Tuning a minibinder against a bacterial GTPase

The target is a GTPase from a Bacteroidota bacterium, or possibly one domain of it: MQNQNTELIFLYNADSGLANAVLDTIHKTLSPSTYSCKLCLLTYGATSMKEEWKKFLDTLPAKKTFLHKDEVEKIPEFKNIPLPAVLLKKMGKAEIIISSEDFKSLDLEGLMKSIKKHFK

The starting design is a 90-residue minibinder: NKNKRLVAKFKRKIQRIMAKARRRLARTGTFSAKQEKDLLKDVRAAVDDFEKEGDDDLTLAAMLEVAAYAGKEIIGLIRELKAESARLNQ

In silico complex, binder last:
């Protein structure tokens, strides 16, 4: 039953908007060790999602939702979740499957494996 | 057209911001954390002005071009200024 009610929700520790996107790109490139959004760091190149990550997401039978920090802060259910995080929503119930703490020790391969466990 | 003109205006503004940062290093002999913050504040303002002037008419292509240009030029500039600052203060 991996159908239209299964949703992956990616919570970025980065604000939306063109100015923030430019400044985040500069920060990630010049000082990755001080950049606070590990999900962003692992999954994005300079201007767009890494192709390997995009292809991986396309293999998953779930809706994918991406929320920036400023958007998360407006959602009562999510505003207290430490960022970044990945949630899995099934049958209206969302649970954290990758916490901000988990991200500290992940690389991209580890991220993909951790998400894949929840399918099949 | 409007998008091309706005992108060109933005690029000229970035070049002026870069020149300002280079002159400040030349005057002070260093590139400090405060100077980096001031530079990035100017970059943010330039992007905000581009968005305001474009309003509802900005294409995705224009926004991506602005982001790529600003990212490339400012990353290169900061590396240049840090290297020159290190050389001057060795």
């Amino acid at each position: 039953m991996q159908n239209q009610n299964t949703e992956l929700i990616f919570l970025y520790n980065a604000d939306s908007g063109l100015a923030n996107a430019v400044l985040d790109t500069i920060h990630k490139t010049l000082s990755p060790s001080t950049y606070s959004c590990k999900l962003c760091l692992l999954t994005y190149g300079a201007t767009s999602m890494k192709e390997e990550w995009k292809k991986f997401l396309d293999t998953l039978p779930a809706k994918k939702t991406f929320l920036h920090k400023d958007e998360v802060e407006k959602i009562p259910e999510f505003k207290n979740i430490p960022l970044p995080a990945v949630l899995l929503k099934k049958m209206g119930k969302a649970e954290i499957i990758i916490s901000s703490e988990d991200f500290k020790s992940l690389d991209l391969e580890g991220l993909m494996k951790s998400i894949k466990k929840h399918f099949k | 057209n409007k998008n091309k003109r706005l992108v060109a205006k933005f690029k000229r503004k970035i070049q002026r911001i870069m020149a300002k940062a280079r002159r400040r290093l030349a005057r002070t002999g260093t590139f400090s954390a405060k100077q980096e913050k001031d530079l990035l504040k100017d970059v943010r303002a330039a992007v905000d002005d581009f968005e305001k002037e474009g309003d509802d008419d900005l294409t995705l292509a224009a926004m991506l071009e602005v982001a790529a240009y600003a990212g490339k030029e400012i990353i290169g500039l900061i590396r240049e200024l840090k290297a020159e600052s290190a050389r001057l203060n060795q």

The site is a largely hydrophobic helical stretch of the target, from Leu18 to Leu30, with Ala46 and Thr47 on a nearby loop. The binder meets it with its second and third helices. Every structure here, and every gain or loss of binding, is computed rather than measured. Each mutant is built on and compared with the baseline, the best design so far, and mutations are always in the binder.

If we put glutamate in place of Leu60, methionine in place of Ala67 and threonine in place of Ile75, do we lose affinity? All sit on helix 3. Leu60 has no steady target contact, Ala67 grazes the target's Leu18 and Val22, and Ile75 rests on its Ile26, Thr29 and Leu30.

No, we are predicted to gain it, and this mutant becomes the baseline. Met67 reaches the target's Leu18, Ala21, Val22 and Thr47, Thr75 keeps the old partners, and Glu60 stays off the interface. Broader packing may help, but no single mutation can take the credit.

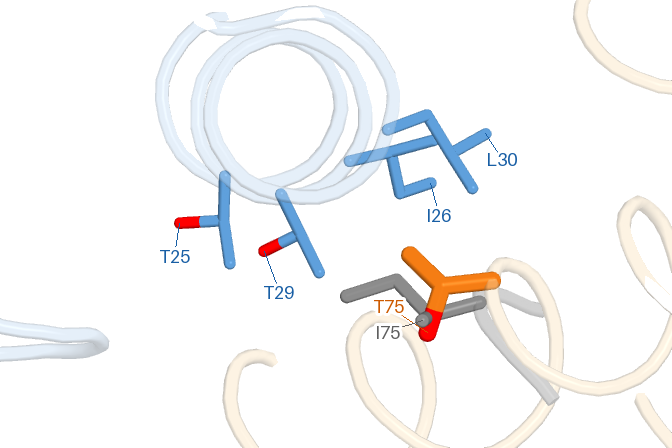
Threonine in place of Ile75 near the target's Ile26, Thr29 and Leu30, with the old side chain gray, the new one orange and target residues blue. Dashes in these pictures mark polar contacts in a single prediction; the text follows the consensus of the predictions, so the two can differ.

Would skipping aspartate in place of Met67, with its broad hydrophobic contact, mean missing a better binder?

No, predicted binding is about the same, and Met67 stays. Aspartate keeps the target's Val22 and Thr47, loses Leu18 and Ala21, and hydrogen-bonds to Thr25. The polar bond may offset the lost packing.

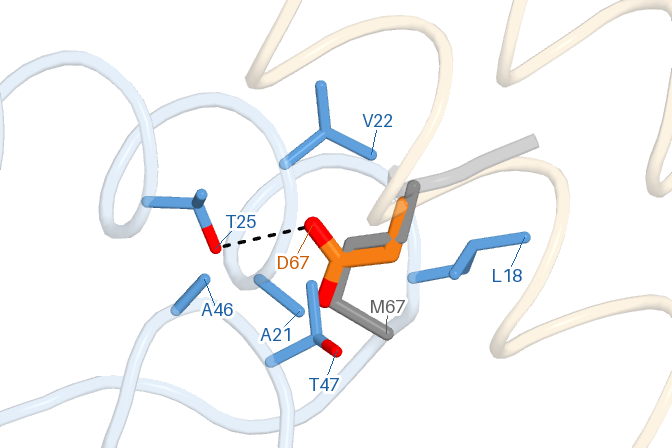
Aspartate in place of Met67, with the target's Leu18, Val22, Thr25 and Thr47.

Does tryptophan in place of Gly71 favour or disfavour binding? This helix 3 glycine only brushes the target's Thr25 and Ile26.

It favours binding in the model, and Trp71 joins the baseline. The indole lies against the target's Thr25 and Ala46 and hydrogen-bonds to Thr29, though the binder's Leu40 loses touch with Ile26. A large ring with a hydrogen-bond donor probably suits this threonine-lined space, which glycine left empty.

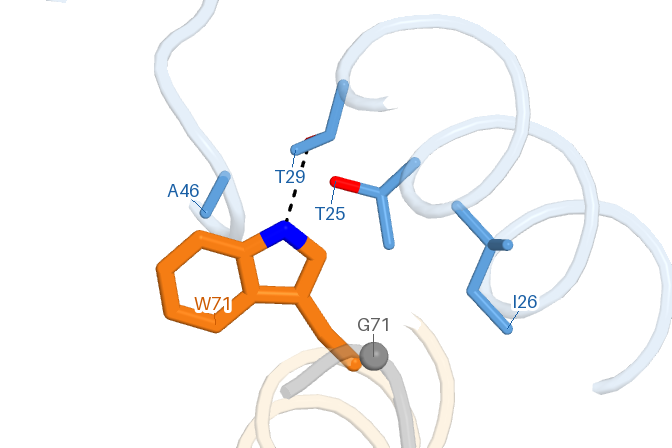
Tryptophan in place of Gly71, with the target's Thr25, Ile26, Thr29 and Ala46.

Suppose someone swaps in glutamate in place of Asp48, a helix 2 residue that skims the target's Ala19. Is that an upgrade?

No, the prediction is more of a wash. Glutamate keeps the charge and the marginal contact. Nearby, the binder's Glu51 gains a hydrogen bond to the backbone of the target's Leu18, while its Arg44 slips off Ala19. Asp48 stays.

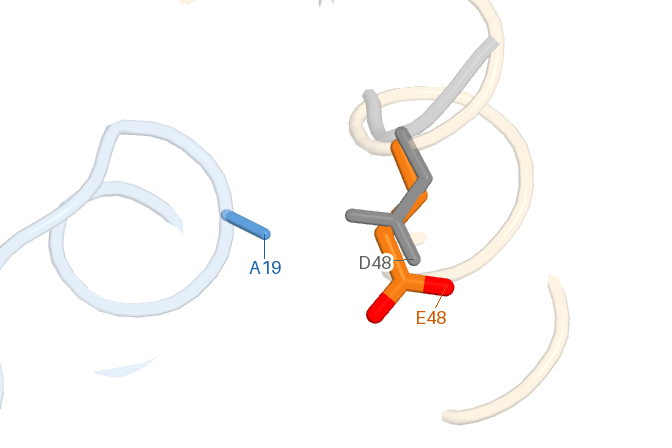
Glutamate in place of Asp48, beside the target's Ala19.

If we put valine in place of Ile78, which leans on the target's Leu30 from helix 3, do we lose affinity?

No, computed affinity is kept, and the baseline stands. Valine still reaches Leu30, so the extra carbon of isoleucine seems dispensable.

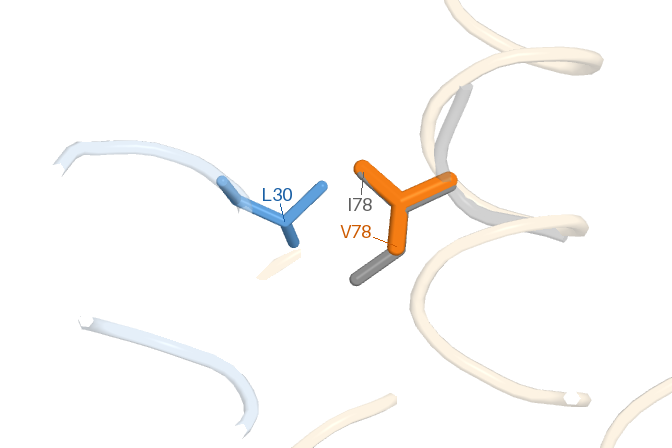
Valine in place of Ile78, beside the target's Leu30.

Would we miss a better binder by passing over glycine in place of Asp48, proline in place of Glu51 and isoleucine in place of Leu64? Asp48 and Glu51 on helix 2 graze the target's Ala19 and lie against its Leu18, respectively, while Leu64 on helix 3 skims its Thr47.

No, predicted binding declines sharply, and the mutant has no reliable docked structure. Glycine and proline both tend to destabilize helices, so helix 2 may suffer, although the three mutations cannot be separated.

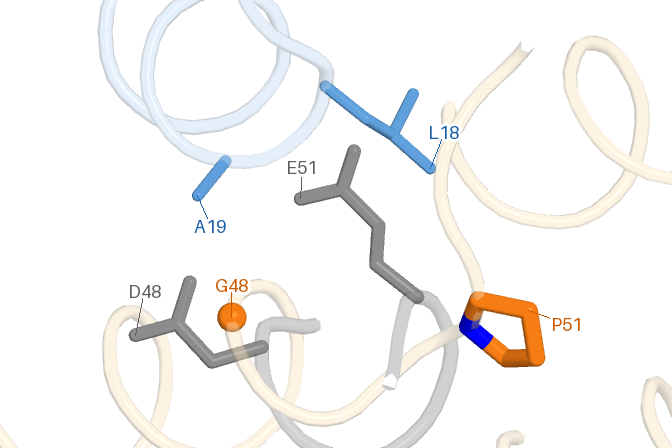
Proline in place of Glu51 and glycine in place of Asp48, overlaid on the baseline's pose near the target's Leu18 and Ala19.

What does arginine in place of Met63 do for binding? The methionine reaches from helix 3 to the target's Leu18.

It is predicted to neither help nor hurt, so Met63 stays. Arginine also touches Leu18, presumably using its hydrocarbon stem much as methionine uses its chain.

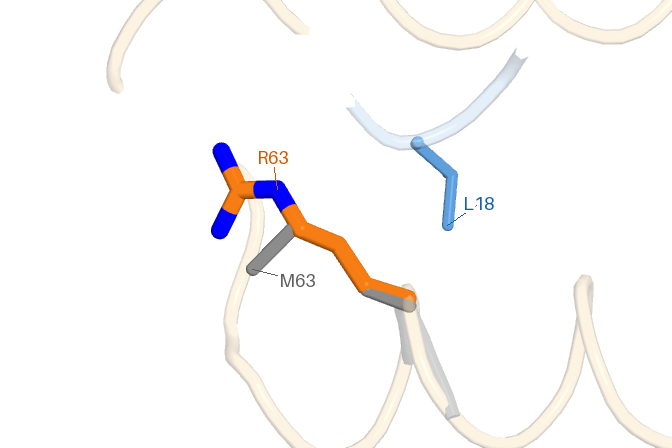
Arginine in place of Met63, beside the target's Leu18.

Would histidine in place of Arg44, tyrosine in place of Met63 and leucine in place of Ala68 be an upgrade? Arg44 on helix 2 lies across the target's Ala19 and Leu23 and hydrogen-bonds to its Asn20. Met63 touches the target's Leu18, and Ala68 on helix 3 grazes its Thr47.

No, it is a large predicted downgrade, with no trustworthy placement on the target. Histidine lacks arginine's reach and the other two add bulk, so any of them could contribute.

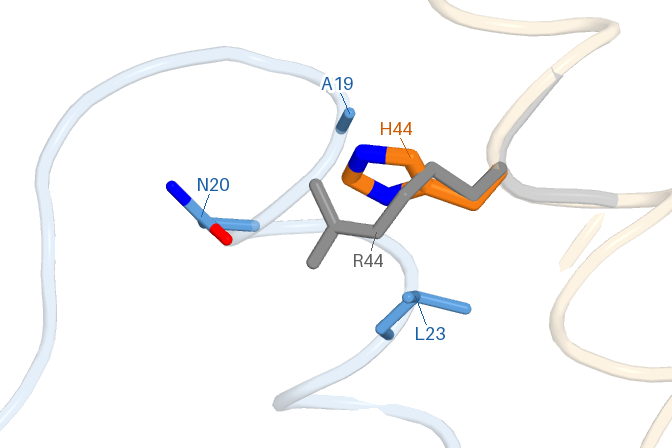
Histidine in place of Arg44, overlaid on the baseline's pose near the target's Ala19, Asn20 and Leu23.

If we put leucine in place of Val47, do we lose affinity? This helix 2 valine nestles among the target's Leu18, Ala19 and Val22.

Yes, predicted affinity falls, and valine stays. Leucine keeps all three partners, but the binder's Met63 loses the target's Leu18 and Met67 loses Ala21, even as Trp71 gains packing with Ile26 and Thr29. The larger side chain probably disturbs an already snug fit.

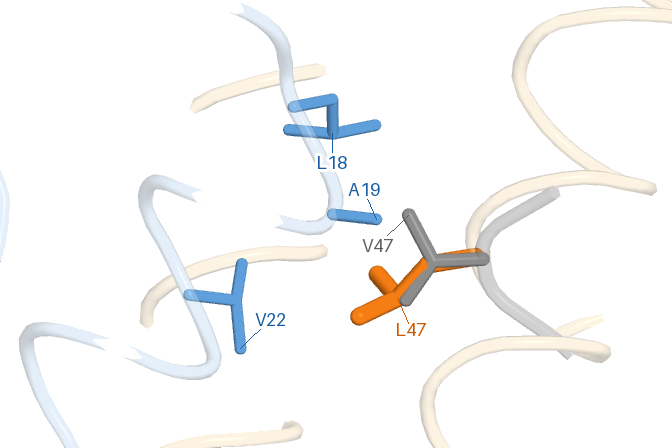
Leucine in place of Val47, with the target's Leu18, Ala19 and Val22.

Would leaving out methionine in place of Leu40, which meets the target's Leu23 from helix 2, cost us a better binder?

No, it is expected to bind about the same, so Leu40 remains. Methionine reaches both Leu23 and Ile26 on the target, but either hydrophobic side chain apparently serves.

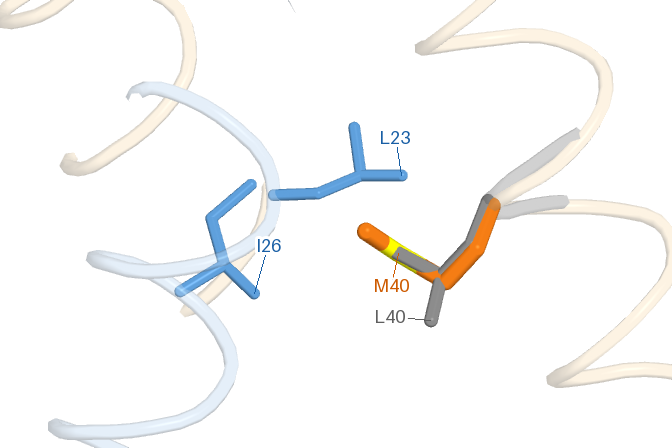
Methionine in place of Leu40, with the target's Leu23 and Ile26.

Does leucine in place of Val43 help or hinder binding? The valine, on helix 2, just brushes the target's Val22 and Leu23.

It does neither in the model, and Val43 stays. Leucine makes fuller contact with both, and the binder's Trp71 adds packing with the target's Thr29. There seems to be room here, but little reward for filling it.

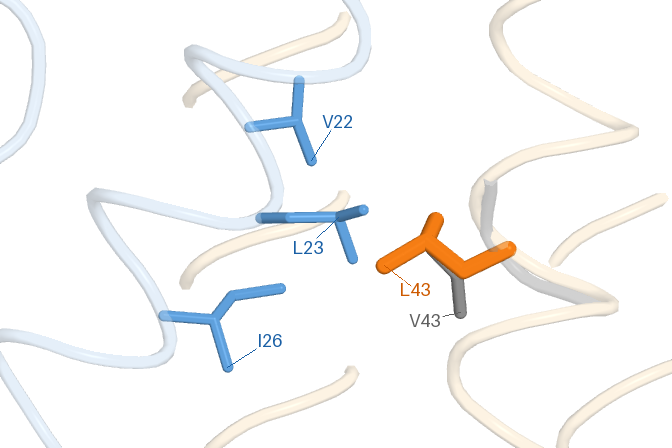
Leucine in place of Val43, with the target's Val22, Leu23 and Ile26.

Suppose we try methionine in place of Arg44, the residue that spans the target's Ala19 and Leu23 and bonds to its Asn20. Is that an upgrade?

No, it is a severe predicted downgrade, and the model cannot settle on a bound arrangement. Methionine can mimic arginine's stem but not its charged, hydrogen-bonding tip. That tip probably anchors the binder, which also fits the outcome of the mutant carrying His44.

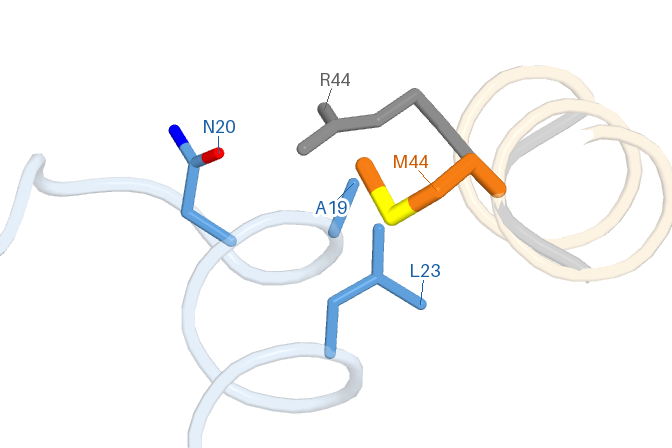
Methionine in place of Arg44, overlaid on the baseline's pose near the target's Ala19, Asn20 and Leu23.

If we put aspartate in place of Glu51, which lies against the target's Leu18, do we lose affinity?

No, predicted affinity holds, and the baseline is unchanged. The shorter acid hardly reaches Leu18, suggesting that this contact contributes little.

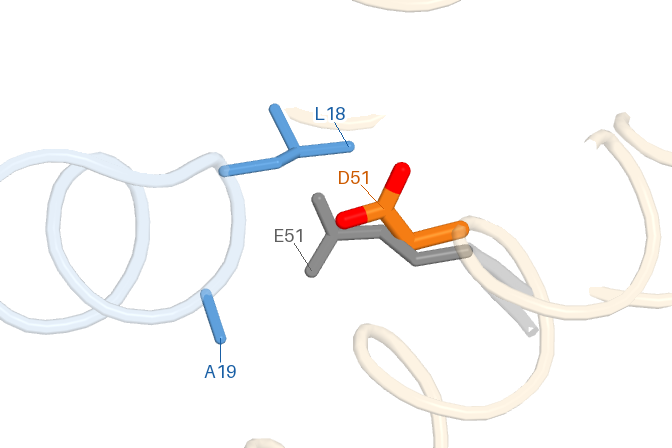
Aspartate in place of Glu51, with the target's Leu18 and Ala19.

Do we miss a better binder by dropping aspartate in place of Ser32, leucine in place of Val47 and isoleucine in place of Trp71? Ser32 is in a loop with no steady target contact. Val47 meets the target's Leu18, Ala19 and Val22, while Trp71 covers its Thr25 and Ala46 and bonds to Thr29.

No, computed binding declines steeply. Asp32 stays off the target and Leu47 keeps valine's partners, but Ile71 touches Val22 and Thr25, without Ala46 or the hydrogen bond. The binder's Met63 and Met67 also lose contacts. Losing the indole plausibly compounds the cost of Leu47.

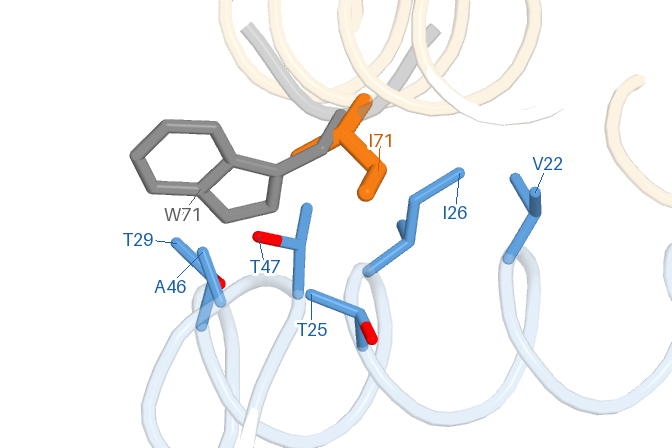
Isoleucine in place of Trp71, with the target's Val22, Thr25, Thr29 and Ala46.

How does binding respond to methionine in place of Val43, leucine in place of Val47 and tyrosine in place of Trp71? The valines face the area around the target's Val22, and the tryptophan bridges its helix and loop.

The model strongly disfavours it. Tyr71 keeps the bond to the target's Thr29 and touches Thr25, Ile26 and Ala46, and Leu47 retains valine's partners. Yet Met43 makes no steady contact, and the binder's Leu40, Arg44 and Met67 each lose a partner. Two enlarged side chains may unsettle helix 2, so tyrosine itself cannot be judged.

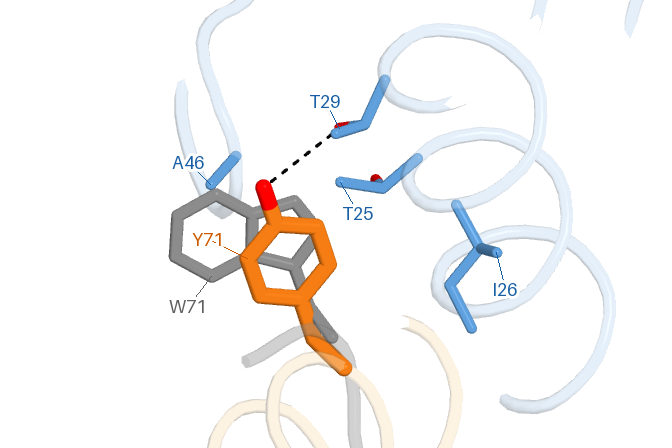
Tyrosine in place of Trp71, with the target's Thr25, Ile26, Thr29 and Ala46.

Is leucine in place of Ala68, which grazes the target's Thr47, an upgrade on its own?

No, it is a predicted downgrade, and alanine stays. Both Leu68 and the binder's Leu64 now press on Thr47, but Arg44 loses the target's Ala19. Bulk against the loop may tilt the binder away from a better fit.

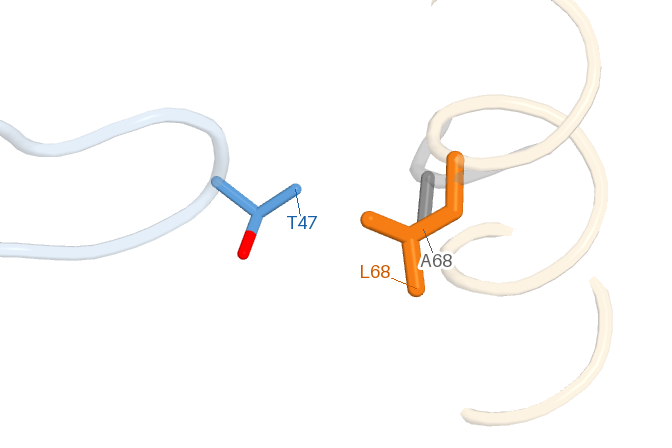
Leucine in place of Ala68, beside the target's Thr47.

If we put methionine in place of Val47, isoleucine in place of Asp48 and threonine in place of Trp71, do we lose affinity? Val47 sits among the target's Leu18, Ala19 and Val22, Asp48 skims Ala19, and Trp71 engages Thr25, Thr29 and Ala46.

Yes, predicted affinity falls a long way. Met47 and Ile48 keep the old contacts, but Thr71 reaches only Thr25. The binder's Arg44 and Met67 each lose a partner, although its Arg79 gains a bond to the backbone of the target's Thr29. Crowding at 47 and a gap at 71 could both be responsible.

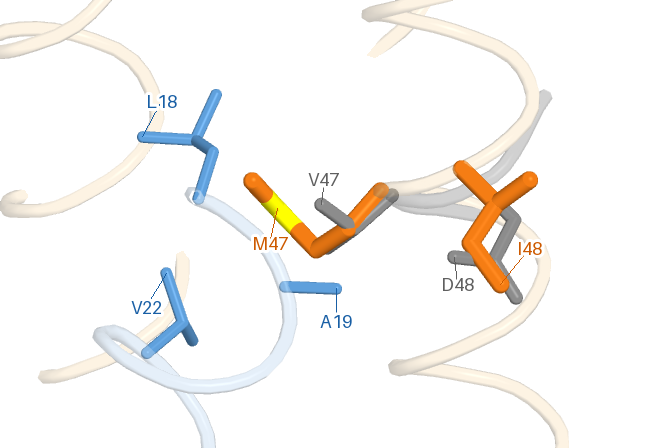
Methionine in place of Val47 and isoleucine in place of Asp48, with the target's Leu18, Ala19 and Val22.

Would omitting alanine in place of Val43, leucine in place of Glu51 and leucine in place of Thr75 mean missing a better binder? Val43 brushes the target's Val22 and Leu23, Glu51 touches its Leu18, and Thr75 rests on its Ile26, Thr29 and Leu30.

No, predicted binding is far weaker, and no dependable complex emerges. Without contacts to inspect or these mutations tested singly, the cause remains open.

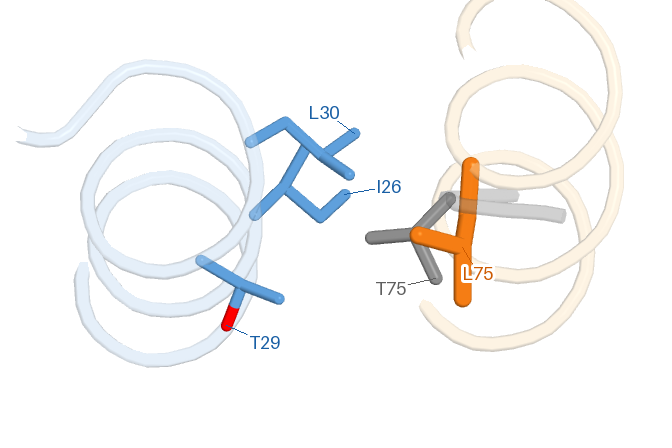
Leucine in place of Thr75, with the target's Ile26, Thr29 and Leu30.

Does tryptophan in place of Val66 favour or disfavour binding? This helix 3 valine scarcely reaches the target's Leu18.

It heavily disfavours binding in the model. The ring only grazes the target's Val22, the binder's Met67 loses the target's Thr47, and Leu40 shifts from Leu23 to Ile26. Small gains at the binder's Glu51 and Trp71 do not compensate. The contacts hardly explain so large a drop, though the ring may strain the binder's own core.

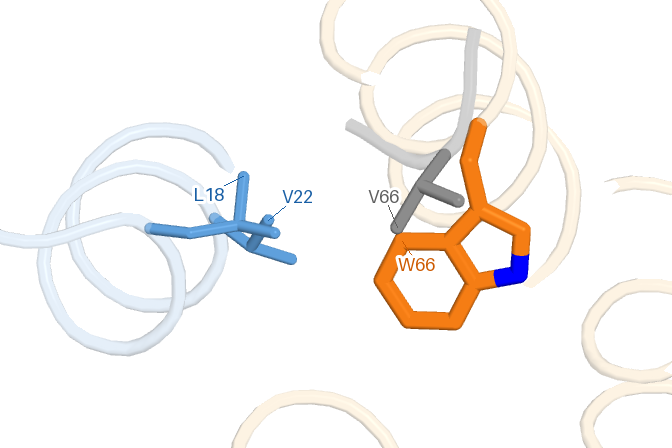
Tryptophan in place of Val66, with the target's Leu18 and Val22.

The best design overall carries Glu60, Met67, Trp71 and Thr75, and is predicted to bind far better than the start, with a confidently modelled interface: NKNKRLVAKFKRKIQRIMAKARRRLARTGTFSAKQEKDLLKDVRAAVDDFEKEGDDDLTEAAMLEVMAYAWKEITGLIRELKAESARLNQ

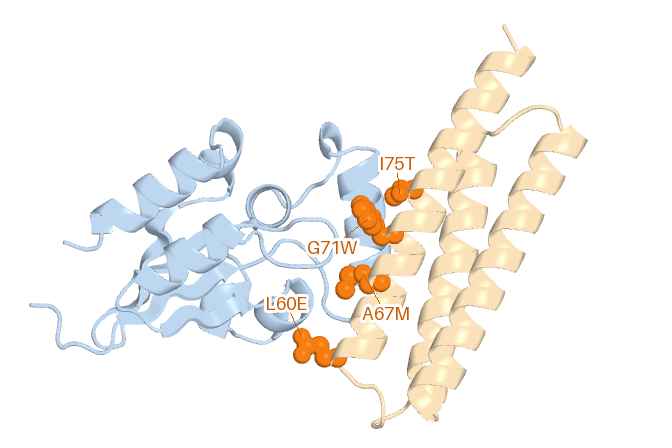
The final complex, with the target pale blue, the binder pale orange and the side chains that differ from the start as orange spheres.

So what does this target want? The predictions favour hydrophobic cover along its helix, with a hydrogen bond near each end. On the binder, that means arginine at 44 to reach the target's Asn20, a compact valine at 47, and tryptophan at 71 to span the target's Thr25 and Ala46 while bonding to Thr29. Phe50, Ile74, Thr75 and Arg79 complete the binder's contact surface, though none was tested alone.

Other binder positions look more forgiving: leucine or methionine at 40, valine or leucine at 43, either acid at 48 and 51, methionine or arginine at 63, methionine or aspartate at 67, and isoleucine or valine at 78. The predictions argue against replacing Arg44 or adding bulk at 47, 66 or 68 and, less certainly, against shrinking Trp71 or putting glycine and proline into helix 2.